# Designing a minibinder for an Arthrobacter MarR regulator

The target is a MarR family transcriptional regulator from Arthrobacter.

Target sequence: MEIAEGPDGTEFDRAIEVLEEQTSVLWRRERTTSHSLAKTVHPEMEPAAYGILTLLQREGSLRATDIAHSIGVGKPSVSRQLAGLERLGLVSRQLDPDDARSQRVVLTPLGKQQLTTAQTGRRTAFTDLMRSWKPEDVASLGSLIARLNSTYTKDTW

Starting binder: SLELYEEIMEQLKELLEMIENGDSAEELVELVDEIIERAKENGDDELAEDLEDVKKDIEKGYMEFAKEHVNFLLFMVFLRIYRLRRRQ

Every structure and every effect on binding here is computed, not measured.

## 1. E20K, D57Y and F65L

Binder E20 touches target G72, D57 forms a salt bridge with target R31, and F65 rests on target H35, P47 and A48. Do E20K, D57Y and F65L favour complex formation?

Result: Formation is predicted to be disfavoured, so the starting design remains the parent. No reliable pose emerges to explain why, though losing the salt bridge may contribute.

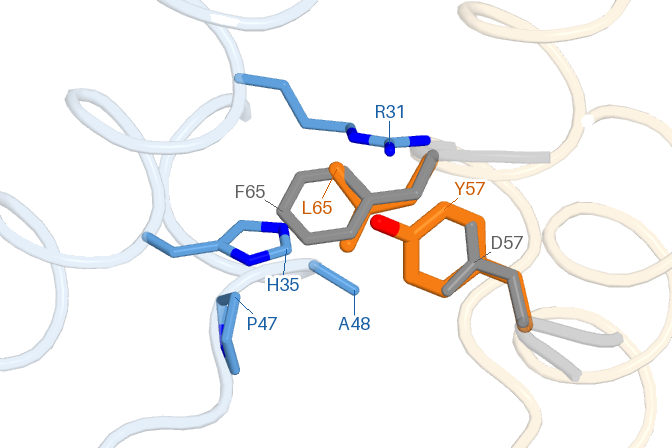
F65L and D57Y near target R31, H35, P47 and A48, with old side chains gray, new ones orange and target residues blue. Dashes in these pictures mark polar contacts in a single prediction; the text follows the consensus of the predictions, so the two can differ.

## 2. K67E, F72D and L79P

On binder helix 4, K67 hydrogen-bonds to the target backbone at I71 and G72, F72 covers target T23, S24 and W27, and L79 meets target I16 and E20. With K67E, F72D and L79P, should binding drop?

Result: Yes, it is predicted to drop sharply. The pose is uncertain, but burying a charge and putting proline mid-helix are both plausible costs.

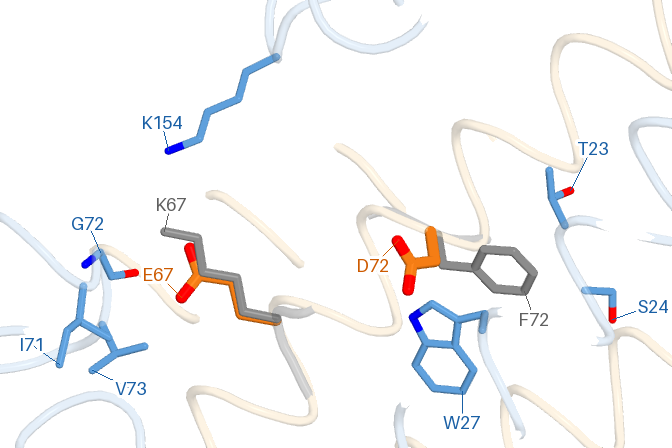
K67E and F72D laid onto the parent's pose, near target T23, W27, I71 and G72.

## 3. F65L

Return to binder F65, on helix 4 against target H35, P47 and A48. What is your verdict on F65L alone?

Result: Favourable; predicted binding rises, and this becomes the parent. Leucine keeps target P47 and A48, perhaps fitting more easily than the ring. The first variant's setback therefore probably involved E20K or D57Y.

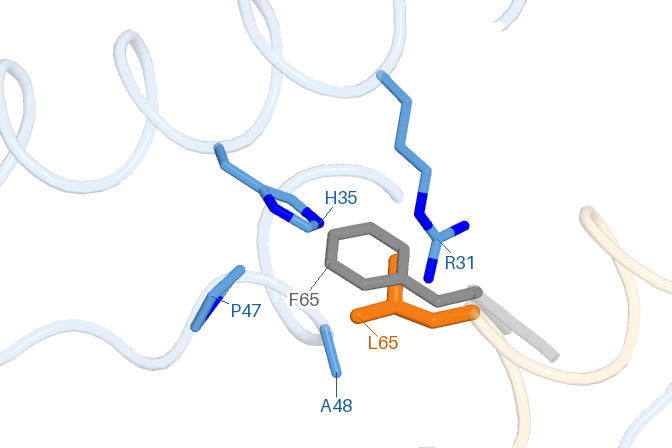
F65L near target R31, H35, P47 and A48.

## 4. E20R and E64P

Binder E20, on helix 1, touches target G72, while E64, early in helix 4, touches target I71. Do E20R and E64P make a better binder?

Result: Yes, by prediction, and both are carried forward. Arginine still meets target G72, and proline contacts target I71 and V73. Proline often suits a helix's first turn and may match these nonpolar neighbours better, but neither substitution is tested alone.

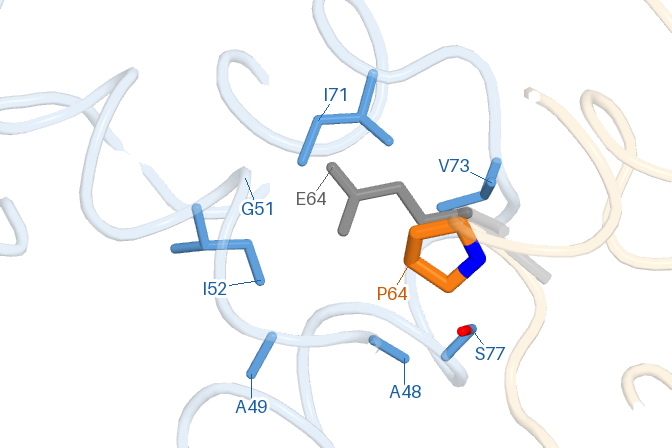
E64P near target I71 and V73.

## 5. G61E and F78D

The backbone of binder loop residue G61 hydrogen-bonds to target R80, and F78 leans on target W157. Are G61E and F78D favourable or unfavourable?

Result: Neither; predicted binding is similar, and the parent stays. Glutamate only grazes target S77, R80 and Q81, and aspartate brushes target Y152, suggesting that the old contacts are dispensable.

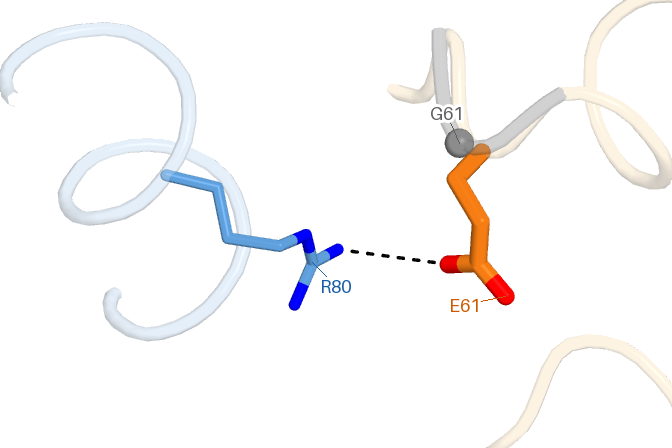
G61E near target R80.

## 6. M63R, L74K and R80L

Along binder helix 4, M63 contacts target V73 and S77, L74 contacts target W157, and R80 contacts target E20. Do M63R, L74K and R80L favour or disfavour the complex?

Result: They are predicted to disfavour it. Binder R63 and K74 keep those partners, but L80 hardly reaches target E20. Charge beside nonpolar surfaces, or a lost positive charge near glutamate, could be responsible.

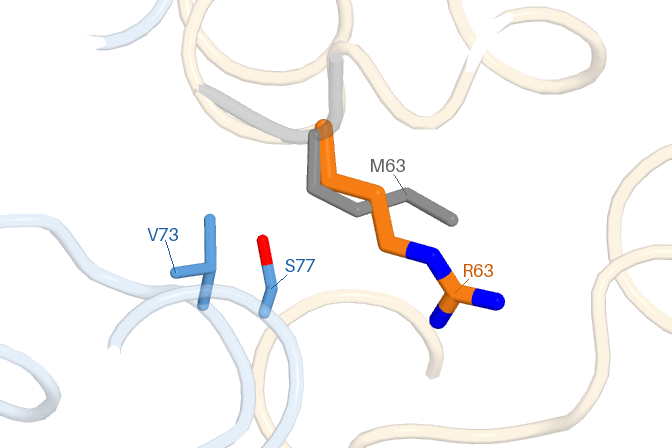
M63R near target V73 and S77.

## 7. F78D

Binder F78 sets its ring against target W157. Assume F78D is introduced alone: does binding fall?

Result: No, it is predicted to stay level, and the parent is retained. Aspartate still touches the tryptophan, so the ring apparently adds little.

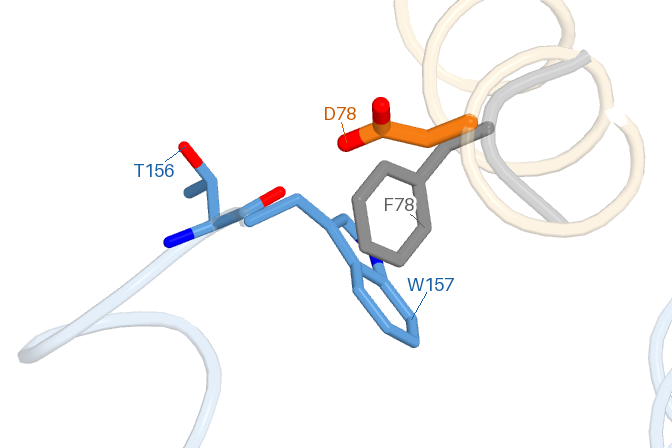
F78D near target T156 and W157.

## 8. Y62K and H69W

Binder loop residue Y62 lies across target E46, P47 and A48, and H69 meets target W27. How would you judge Y62K with H69W?

Result: Very unfavourable; predicted binding falls steeply. Lysine finds no stable contact, while tryptophan touches target W27 and R31. Lost tyrosine packing is a likely cause, although tryptophan's bulk may also matter.

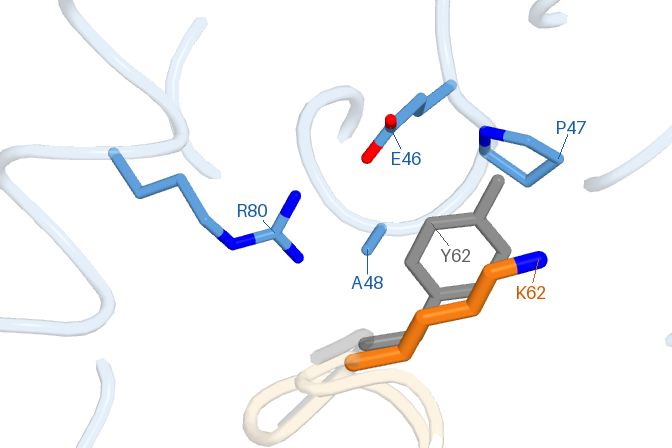
Y62K near target E46, P47 and A48.

## 9. I19L, G61E and K67N

Binder I19 touches target V73 and shares a backbone hydrogen bond with target G74. Binder G61 bonds to target R80, and K67 lies along target I71 to V73, bonding to the I71 backbone. Do I19L, G61E and K67N improve the binder?

Result: Yes, they are predicted to, and all three enter the parent. Leucine keeps the backbone bond, glutamate makes only glancing contact, and both N67 and the backbone of binder R20 hydrogen-bond to the target's G72 backbone. A shorter polar side chain may let this target loop settle closer, though no substitution earns sole credit.

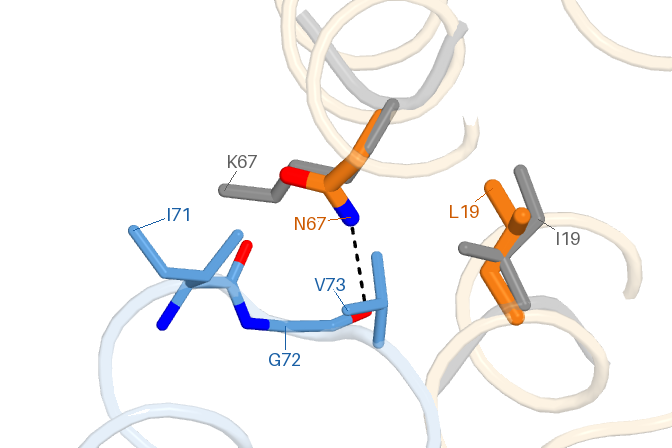
K67N and I19L near target I71, G72 and V73.

## 10. H69M, N71Q and F78D

Binder H69 rests on target W27, N71 skims target Y152, and F78 meets target W157. Would you call H69M, N71Q and F78D favourable or unfavourable?

Result: Neither; the prediction is neutral, and none is kept. Methionine preserves the contact with target W27, which may suffice, while the other two have no steady partner.

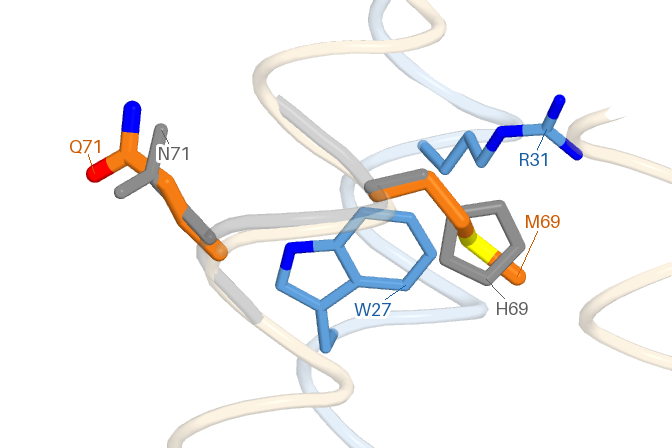
H69M and N71Q with target W27 and R31.

## 11. L19F, Y62K and N67A

Binder L19 and N67 hydrogen-bond to the target backbone at G74 and G72, respectively, and Y62 covers target E46, P47 and A48. Is complex formation favoured by L19F, Y62K and N67A?

Result: No, it is computed to be disfavoured. Phenylalanine keeps its backbone bond, but both bonds to target G72 disappear. Lysine forms a salt bridge with target E46, seemingly too little to offset the lost packing and hydrogen bonds.

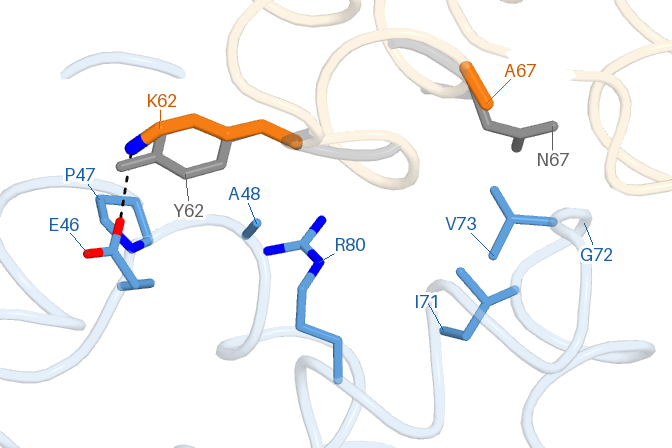
Y62K and N67A near target E46, P47, A48 and G72.

## 12. D57Q, M76Y and R86L

Binder D57 pairs with target R31, M76 touches target E20, and R86 pairs with target D13 while touching target F12. Given D57Q, M76Y and R86L, is binding expected to drop?

Result: Yes, a drop is predicted. Glutamine loses steady contact, and tyrosine and leucine scarcely reach target E20 and D13. Removing two salt bridges probably hurts, even though binder E46 gains one with target R28.

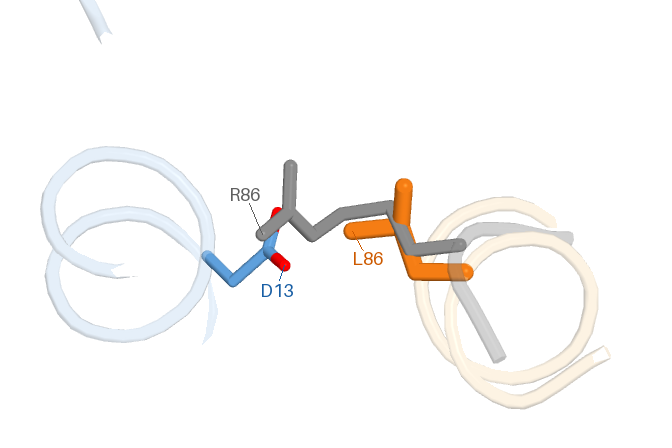
R86L near target D13, with the parent laid onto the new pose.

## 13. E68Y and F75T

Binder E68 grazes target W27, while F75 sits among target T23, Y152 and W157. What verdict do E68Y and F75T deserve?

Result: Unfavourable; modelled binding goes down. Tyrosine now rests on target W27, but threonine misses target T23. A small polar residue may underfill this largely aromatic site, though its effect is not isolated.

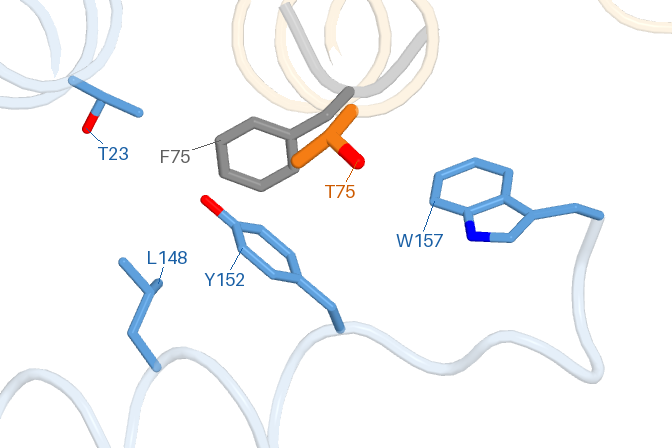
F75T near target T23, Y152 and W157.

## 14. F78D

In the current parent, binder F78 still touches target W157. Does F78D make this one a better binder?

Result: No, it is predicted to be no different, and phenylalanine stays. Aspartate maintains the contact, again suggesting a tolerant position.

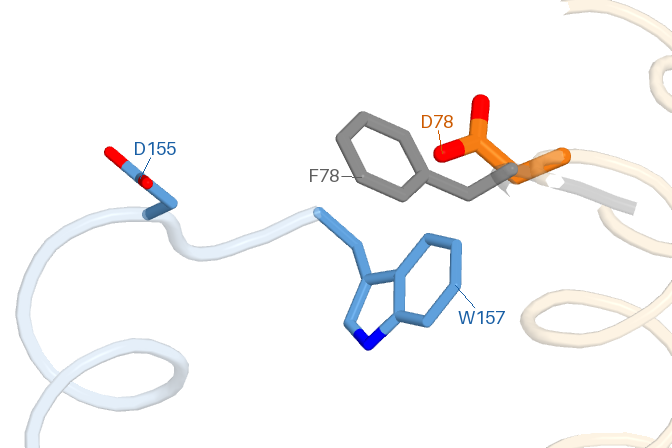
F78D near target D155 and W157.

## 15. L65Q

Binder L65 now nestles against target R31, H35, P47 and A48. Is L65Q favourable or unfavourable?

Result: Strongly unfavourable in the prediction. Glutamine still touches target P47 and A48 and even hydrogen-bonds to target H35 and the A48 backbone. Those bonds probably fail to repay the cost of stripping water from an amide.

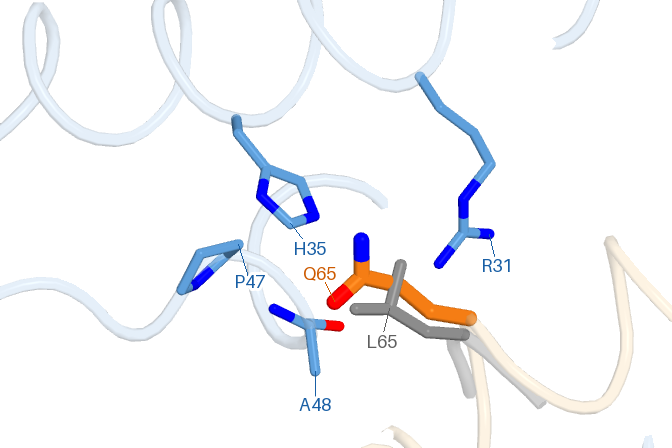
L65Q near target R31, H35, P47 and A48.

## 16. M76Q

Binder M76, midway along helix 4, lies against target E20. Does M76Q favour or disfavour the complex?

Result: Neither; predicted formation is unaffected, and the parent stands. Glutamine hydrogen-bonds to target T23 and the target's E20 backbone. On this more polar surface, trading packing for hydrogen bonds appears to break even.

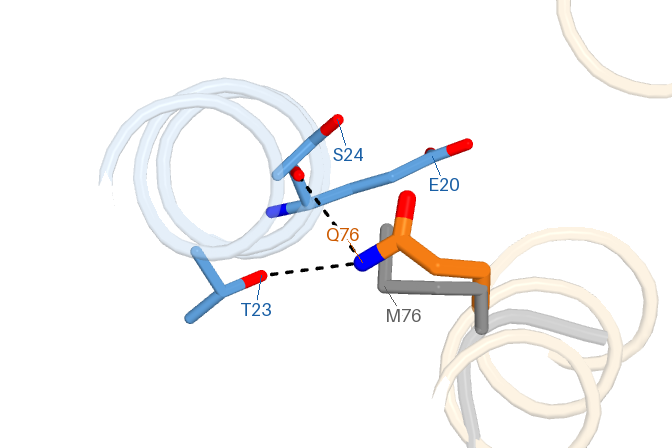
M76Q near target E20, T23 and S24.

## 17. F75W

Binder F75 contacts target T23, Y152 and W157. Suppose F75W is introduced: does binding weaken?

Result: No, it is predicted to hold steady, and the parent is unchanged. Tryptophan loses target T23 but keeps both aromatic partners, so its larger surface may compensate.

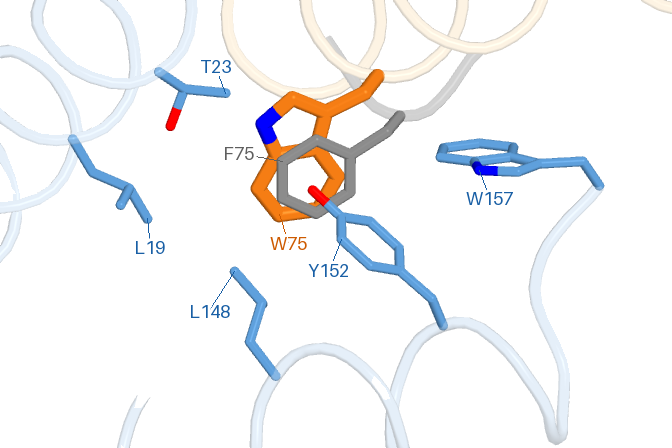
F75W near target T23, Y152 and W157.

## 18. L19Q, P64Y and L74F

Binder L19 bonds through its backbone to target G74, P64 touches target I71, and L74 touches target W157. What is your verdict on L19Q, P64Y and L74F?

Result: Very unfavourable; predicted binding falls a long way. All those contacts persist, and tyrosine adds target G51, so the contacts do not explain the loss.

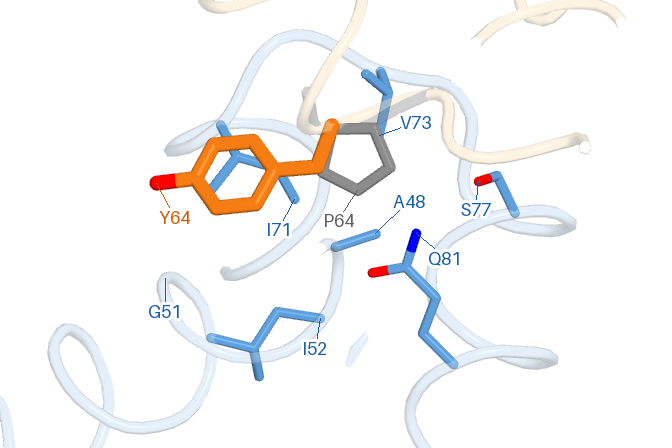
P64Y near target G51, I71 and V73.

## What this target wants

The best design is variant 9, which carries I19L, E20R, G61E, E64P, F65L and K67N. It is predicted to bind far better than the start, with a confidently modelled interface.

Final binder: SLELYEEIMEQLKELLEMLRNGDSAEELVELVDEIIERAKENGDDELAEDLEDVKKDIEKEYMPLANEHVNFLLFMVFLRIYRLRRRQ

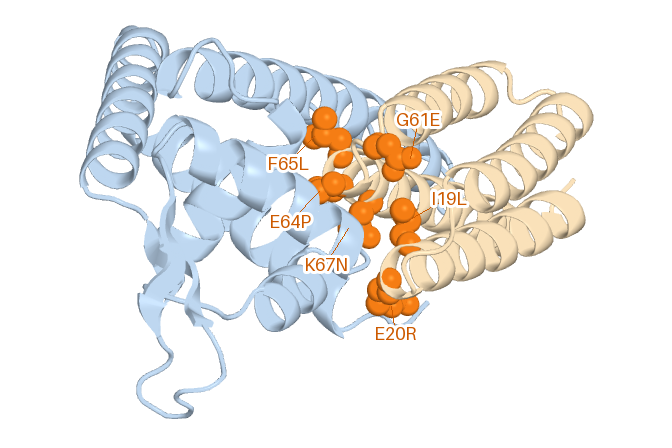
The final complex, with the target pale blue, the binder pale orange and substituted side chains as orange spheres.

The predictions favour an interface carried by binder helix 4 and the loop before it. The clearest preference is at binder position 65, where leucine beats phenylalanine and, by a wide margin, glutamine. Evidence from combined substitutions also supports aromatic residues: Y62 against target P47 and A48, F72 against target W27, and F75 against target Y152 and W157, where tryptophan serves about equally well.

Near target I71 to G74, the predictions favour binder P64 and N67 together with L19 and R20, a set that packs against the target and hydrogen-bonds to its backbone. They also favour keeping complementary charges, with binder D57, R80 and R86 facing target R31, E20 and D13, respectively.

Binder position 78 tolerates aspartate, and 76 tolerates glutamine. Avoid glutamine at 65 and, less certainly because they come in groups, lysine at 62, new charges at 63, 72 or 74, threonine at 75, tyrosine at 64 and proline deep within helix 4.